The target is a DUF5678 domain-containing protein from Bacteria, and the binder is a minibinder of 88 residues.

Target sequence: MSTIAFEKELAFFIENQQELVKKHLGKILVIKGKRVIGVYPTALEAYVETQKKYPLGSFMLQPCLPGPEAYTTTVTSTKIA

Starting binder sequence: MSLKNKKLLKKTKKLLEKYMVPSEEKDEGKIIIYEAKDKKKLKHPVKRVEMEIKDNGVALTIYIKDKNPVFYNGTYELMYEFFKELLQ

Predicted complex (target, then binder):
């Protein structure tokens, strides 16, 4: 369930990108549902620390960068599987 | 896709293939599924990676043993650095 599984978290980031970049530029955000649940300097640290706090949870790692280069969007294709 | 990103993708594929097998390709190679080889010496027991390749970035779903999946949506450079550390 690749792209469909994180559409909610991606939408949250996009909707709040400017505010998040003001606070956390250059960090890795950990996003679950409609919340930032962690902020870390690297993706590995984000994964390791979040796994300690939420051992059974799924979450998204998102570089906190400005502009559309910070993320990729799946415009149409794979969510219809 | 830029030349830099093509190189990073190639390096990432080589790194993944040390520990995993590309078990499926979809959408003309834009979606690649990797599954862990037999039990390997990984500190973080990654079982499966679903990689969606896009012009400006990459989306990943990473399945860890006994855990819910982890998602990554970002640059090729940060993807490569992540796997370089995760797959040890």
């Amino acid at each position: 369930m690749s792209t469909i599984a994180f559409e909610k978290e991606l939408a949250f980031f996009i909707e709040n990108q400017q505010e998040l970049v003001k606070k956390h530029l250059g960090k890795i955000l950990v996003i679950k549902g409609k919340r930032v649940i962690g902020v870390y300097p690297t993706a590995l640290e984000a994964y390791v620390e979040t796994q300690k706090k939420y051992p059974l949870g799924s979450f998204m790692l998102q570089p906190c960068l400005p502009g559309p280069e910070a993320y990729t969007t799946t415009v149409t294709s794979t969510k219809i599987a | 896709m830029s030349l830099k990103n093509k190189k990073l993708l190639k390096k990432t594929k080589k790194l993944l293939e040390k520990y995993m097998v590309p078990s499926e390709e979809k959408d003309e190679g834009k979606i690649i599924i990797y599954e862990a080889k037999d039990k390997k010496k990984l500190k973080h027991p990654v079982k499966r990676v679903e990689m969606e390749i896009k012009d400006n970035g990459v989306a990943l779903t990473i399945y860890i043993k006994d855990k819910n999946p982890v998602f990554y949506n970002g640059t090729y450079e940060l993807m490569y650095e992540f796997f370089k550390e995760l797959l040890q």

All structures and outcomes described here were computed from modelled interfaces; none was measured in an experiment.

## Round 1: D27H

The first substitution replaced Asp27, in a loop of the binder, with histidine. The variant was expected to be a much weaker binder than the starting design, which therefore remained the running best. Asp27 had made no lasting contact with the target, and the model could not place His27 reliably either. The change removed a negative charge and added an aromatic ring, but with no contact lost at this position, the interface does not explain so large a predicted drop.

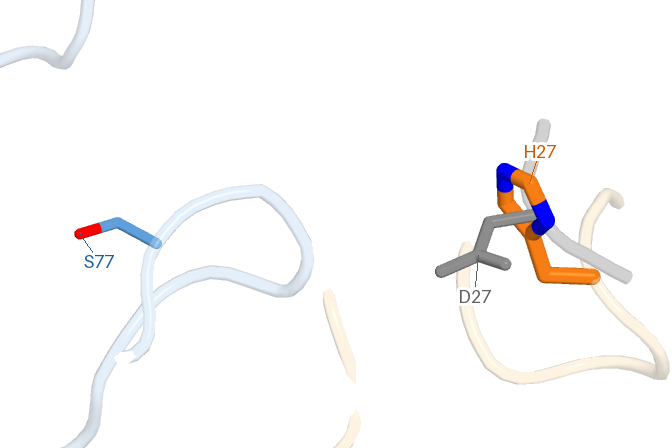
D27H in the binder, with the old side chain in gray, the new one in orange and the target's Ser77 in blue. Each close-up shows one of several predicted models, with close polar atoms joined by dashes; the text follows the consensus of the predictions, so the two can differ.

## Round 2: N73D

Next, Asn73 on binder strand 5 became aspartate. This too was expected to be a far weaker binder, and the starting design was kept. Asn73 had been one of the busiest residues in the interface. Its backbone paired with the backbone of target Leu61 and hydrogen-bonded to Gln62, while its side chain hydrogen-bonded to Thr72, both to the backbone and to the residue's side chain, and lay against Tyr71. With aspartate, the model gave no dependable arrangement to replace these. The two side chains are similar in size, so the likely problem is charge: aspartate puts a negative group where a neutral amide had served.

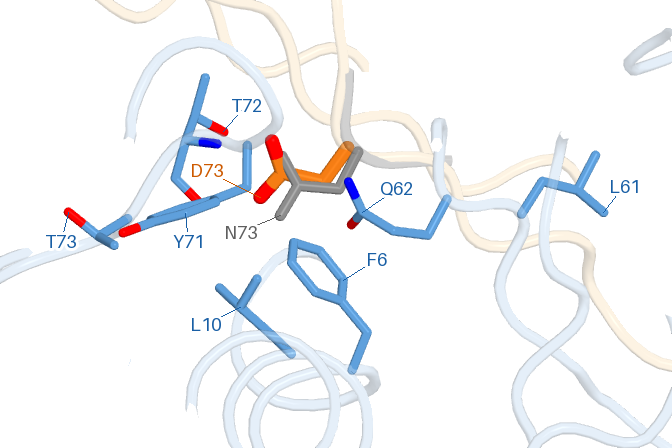
N73D laid onto the earlier design's pose, near the target's Leu61, Gln62, Tyr71, Thr72 and Thr73.

## Round 3: K67L

The third round changed Lys67, in the loop leading into binder strand 5, to leucine. Binding was again predicted to be much weaker, so the substitution was dropped. Lys67 had rested against target Gln51, a polar residue. Leu67 had no trustworthy placement in the model. One plausible reason is polarity, since leucine gives up the lysine's positive charge and offers only a greasy surface to a polar neighbor.

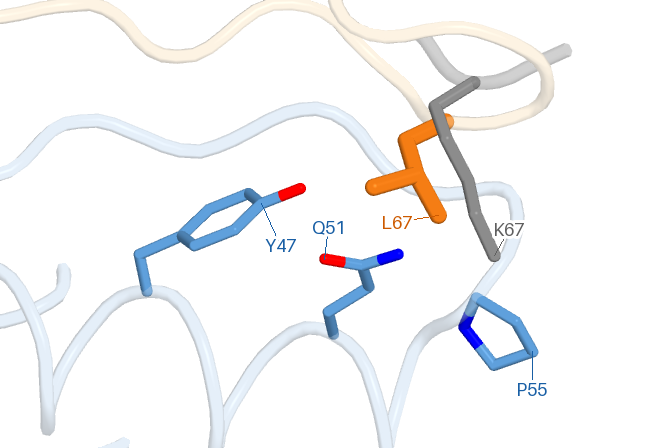
K67L laid onto the earlier design's pose, near the target's Tyr47, Gln51 and Pro55.

## Round 4: Y72F

Tyr72, on binder strand 5, was then replaced by phenylalanine. The result was expected to be a weaker binder, by a clear but not extreme margin, and the running best did not change. The tyrosine had packed against target Pro63. Phenylalanine keeps the aromatic ring and loses only the hydroxyl, yet its position could not be modelled with confidence. That suggests the polar hydroxyl matters here as well as the ring, although no hydrogen bond from it to the target was seen.

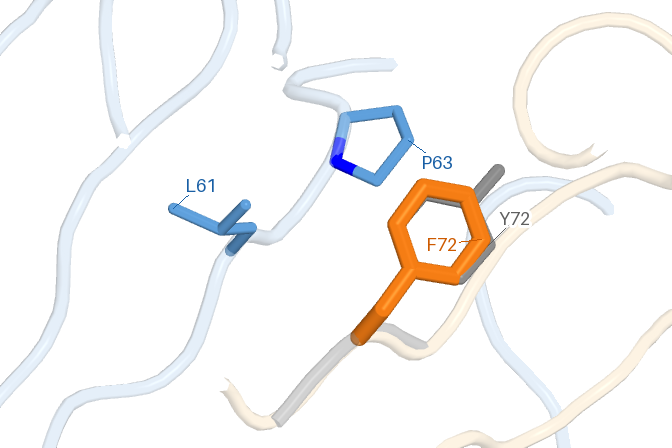
Y72F laid onto the earlier design's pose, near the target's Leu61 and Pro63.

## Round 5: P22V

This substitution exchanged Pro22, on binder strand 1, for valine. It was expected to be a far weaker binder than the starting design, which stayed in place. Pro22 had no steady contact with the target, and Val22 gained none that could be trusted. Both side chains are nonpolar and of modest size, so the contacts leave the predicted loss unexplained.

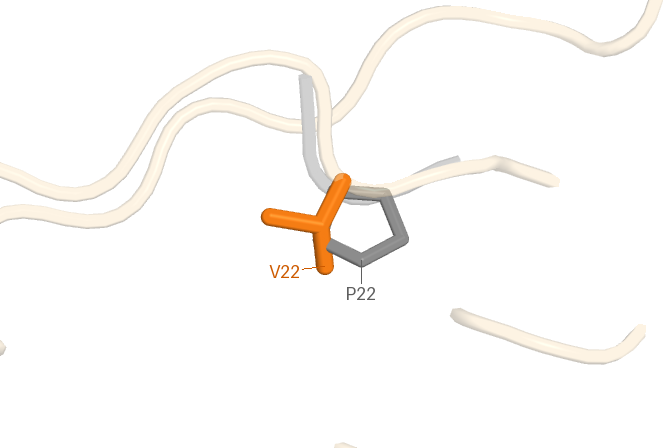
P22V laid onto the earlier design's pose, with no target residue close enough to be drawn.

## Round 6: Y72M

Position 72 was revisited, this time with methionine in place of tyrosine. The variant was expected to be a much weaker binder, and it was not carried forward. The starting tyrosine packed on target Pro63, whereas the methionine had no reliable modelled pose. Methionine is nonpolar and flexible, but has neither an aromatic ring nor a hydroxyl. The predicted loss was larger than with phenylalanine, which fits the idea that the ring contributes to this contact.

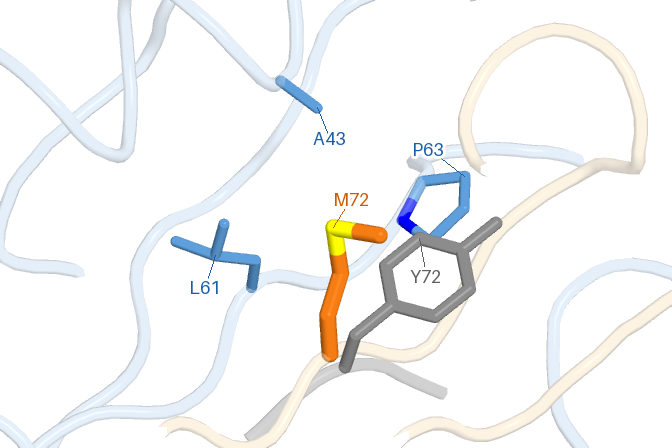
Y72M in the binder, near the target's Ala43, Leu61 and Pro63.

## Round 7: G74A

Here Gly74, near the end of binder strand 5, became alanine. The variant was expected to be a far stronger binder than the starting design, and it became the running best. The residue's own contacts stayed slight: Gly74 had grazed target Pro63 and Ala70, and Ala74 grazed Pro63 and Thr72. Larger changes appeared nearby. Tyr72 now packed on Ala43 and Leu61 as well as Pro63, and Asn73 gained a hydrogen bond to Gln62. In exchange, His44 and Phe82 of the binder both let go of target Tyr47, and Phe82 also left Leu61. The small nonpolar methyl group may suit this snug spot, with much of its benefit felt through the neighbors.

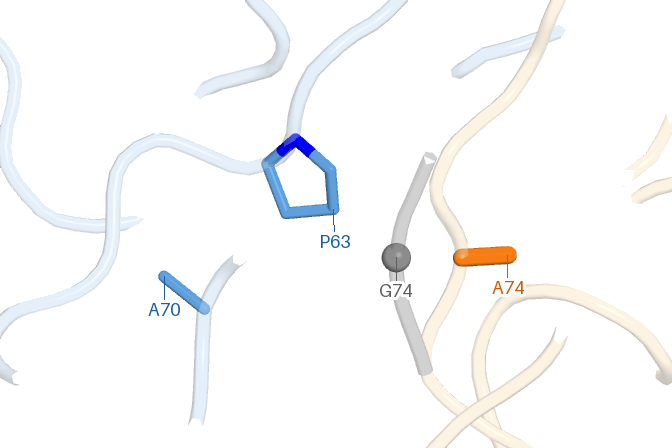
G74A in the binder, near the target's Pro63 and Ala70.

## Round 8: G57S

With Ala74 in place, the binder's Gly57, on strand 4, was changed to serine. The variant was expected to bind about as well as the running best, which was retained. The binder's Gly57 had only skimmed target Thr72, and Ser57 skimmed Tyr71 and Thr72. Elsewhere, binder Asn68 lost its packing against the target's own Gly57. Serine is small and polar, so it probably fitted beside these residues without adding much.

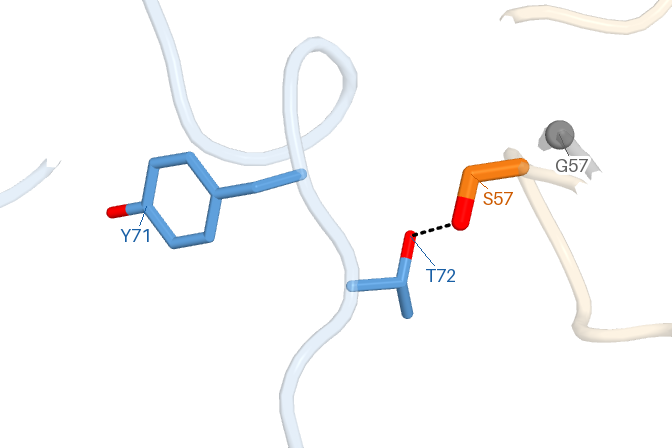
G57S in the binder, near the target's Tyr71 and Thr72.

## Round 9: Y72H

Tyr72 was next replaced by histidine. This was expected to be a far weaker binder than the running best, and it was rejected. In the Ala74 background the tyrosine had more to lose, since it packed on target Ala43, Leu61 and Pro63. His72 could not be placed with confidence against any of them. Histidine is aromatic, but smaller and more polar than tyrosine, a likely mismatch for these three nonpolar residues.

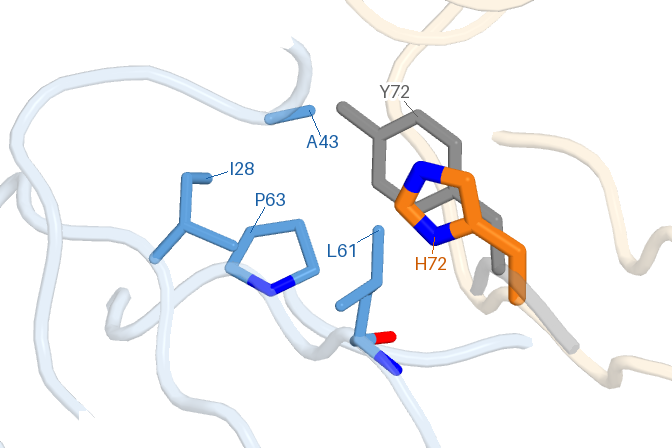
Y72H in the binder, near the target's Ile28, Ala43, Leu61 and Pro63.

## Round 10: E85P

Glu85, on binder helix 2 close to the chain's end, was substituted with proline. Predicted binding was essentially unchanged, and the running best was kept. Glu85 had packed on target Leu44, and Pro85 did the same, while the neighboring Leu86 also came to rest on Leu44. The glutamate's negative charge therefore seems to matter little here, as expected beside a nonpolar leucine.

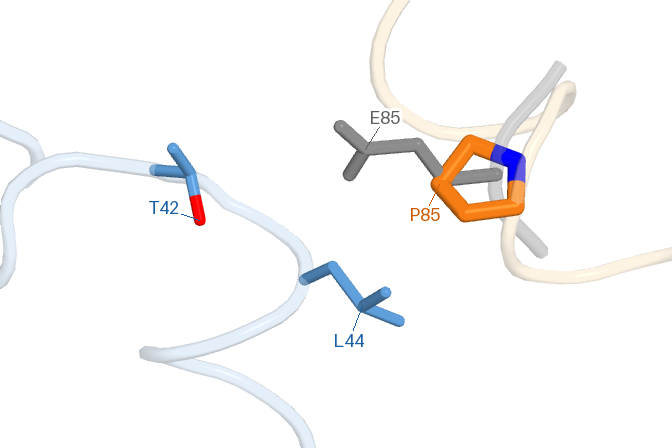
E85P in the binder, near the target's Thr42 and Leu44.

## Round 11: P69F

In this round Pro69, in the loop just before binder strand 5, was exchanged for phenylalanine. The variant was expected to be a much weaker binder, so proline stayed. Pro69 had touched target Ser58 and Phe59 only lightly, and the model found no dependable position for Phe69. Size is the simplest explanation: a large aromatic ring may not fit where a compact proline had.

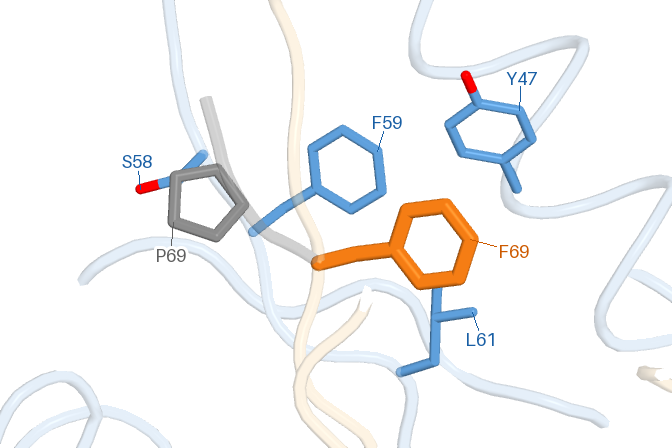
P69F laid onto the earlier design's pose, near the target's Tyr47, Ser58, Phe59 and Leu61.

## Round 12: L78I

Leu78, on binder helix 2, was changed to isoleucine. Despite the close kinship of the two residues, this was expected to be a far weaker binder, and the running best stood. Leu78 had packed on target Pro63, a contact the model could not reproduce reliably with Ile78. Both side chains are nonpolar and equal in size, so the difference probably lies in shape, with isoleucine branching closer to the backbone.

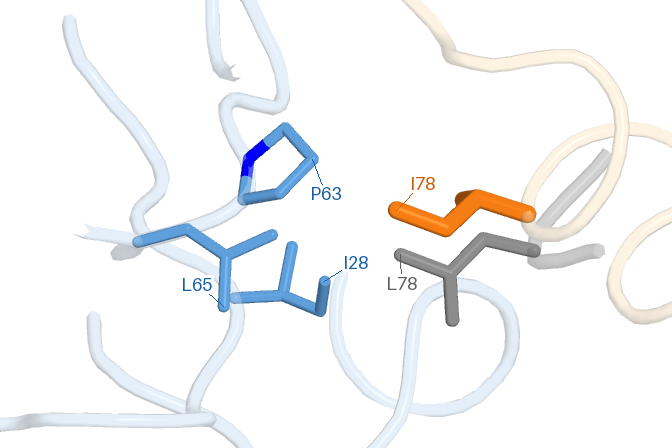
L78I in the binder, near the target's Ile28, Pro63 and Leu65.

## Round 13: E85S

Position 85 was tested again, with serine replacing glutamate. The variant was expected to be neither a meaningfully stronger nor a weaker binder, and it was not adopted. Ser85 still packed on target Leu44, just as Glu85 had. A shorter, uncharged side chain was evidently enough to keep the contact in the model, which suggests that this edge of the interface makes few demands.

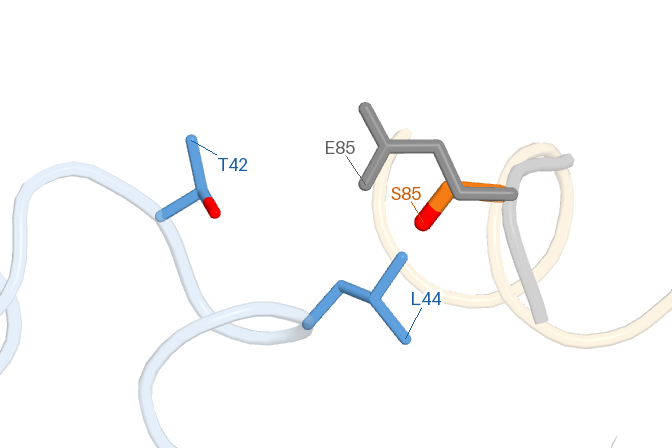
E85S in the binder, near the target's Thr42 and Leu44.

## Round 14: E85F

A third substitution at this position put phenylalanine in place of Glu85. It was expected to be a weaker binder than the running best, which was left as it was. Phe85 kept the contact with target Leu44, and binder residues His44 and Leu86 both gained packing on Tyr47. More contacts thus came with a poorer prediction. The bulk of the ring may carry a cost here that the contacts do not show.

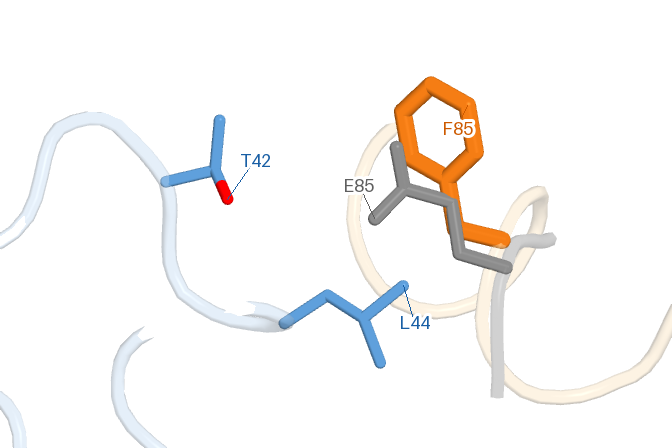
E85F in the binder, near the target's Thr42 and Leu44.

## Round 15: F71Y

Phe71, on binder strand 5, became tyrosine. The variant was expected to be a stronger binder, a clear improvement, and it replaced the running best. Phe71 had packed on target Phe6 and Met60, with backbone hydrogen bonds to Phe59 and Leu61. Tyr71 kept Phe6 and the Leu61 pairing, lost Met60 and the Phe59 bond, and packed on Gly57. The nearby loop shifted too: Asp66 packed on Leu56 and Pro69 formed a backbone hydrogen bond with Gly57, while Lys67 lost Gln51 and Asn68 lost its contacts with Leu56's backbone and Gly57. The added hydroxyl may suit a partly polar setting while the ring still serves Phe6.

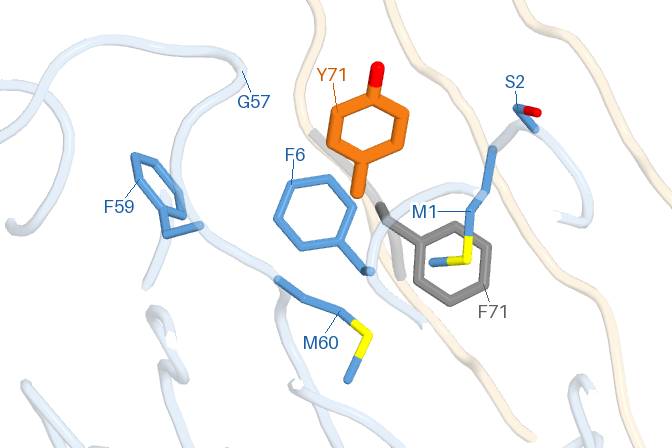
F71Y in the binder, near the target's Phe6, Gly57, Phe59 and Met60.

## Round 16: H44Y

Finally, the binder's His44, in a loop, was replaced by tyrosine. This was expected to be a weaker binder, and the running best was unchanged. His44 had packed on target Leu44; Tyr44 packed on both Leu44 and Val48. Elsewhere, Ile31 reached Met1 and Asn68 regained Leu56's backbone and Gly57, but Asp66 lost Leu56, Pro69 lost its backbone bond with Gly57, and Tyr71 lost Gly57. The larger ring gained local contact, yet perhaps at the expense of the arrangement that came with Tyr71.

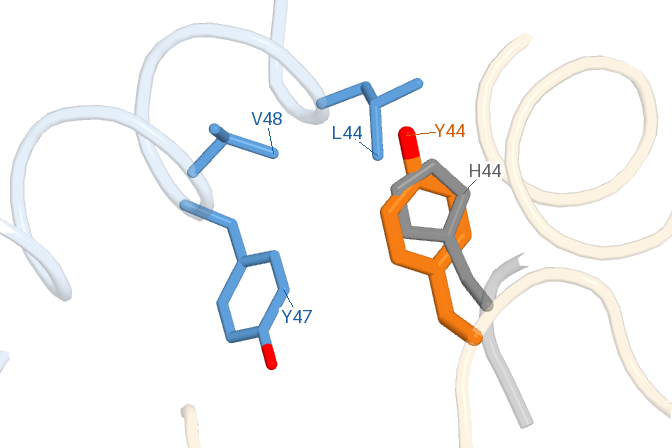
H44Y in the binder, near the target's Leu44, Tyr47 and Val48.

## The final design

The overall best was the starting design carrying G74A and F71Y, expected to be a far stronger binder than the start.

Final binder sequence: MSLKNKKLLKKTKKLLEKYMVPSEEKDEGKIIIYEAKDKKKLKHPVKRVEMEIKDNGVALTIYIKDKNPVYYNATYELMYEFFKELLQ

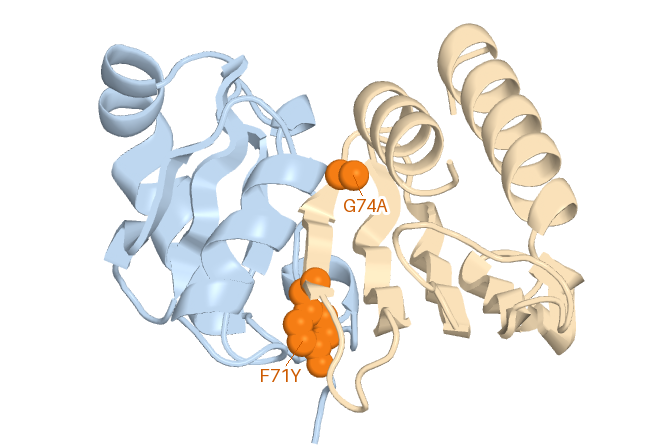
The whole final complex, with the target in pale blue, the binder in pale orange and the two changed side chains as orange spheres.

## What this target wants from a binder

The predictions favor a binder whose strand 5 pairs with the target's strand at Leu61, backed by a helix that covers nonpolar residues. Position 72 carries much of this and favors tyrosine, against Ala43, Leu61 and Pro63; phenylalanine, methionine and histidine were all predicted to be worse. Position 73 favors a neutral asparagine near Gln62, not a charged aspartate. Position 71 favors an aromatic residue against Phe6, with tyrosine preferred to phenylalanine, and position 74 favors alanine over glycine.

On the helix, position 78 favors leucine against Pro63, and even isoleucine was predicted to cost a great deal. Position 85, beside Leu44, accepts glutamate, serine or proline, but not a bulky phenylalanine. In the loops, the predictions favor keeping Lys67, the compact Pro69 and His44, while binder position 57 tolerates glycine or serine.

Asp27 and Pro22 are also best left alone, though their contacts do not say why. Extra contacts are no guarantee either: E85F and H44Y each gained some and were still predicted to bind less well.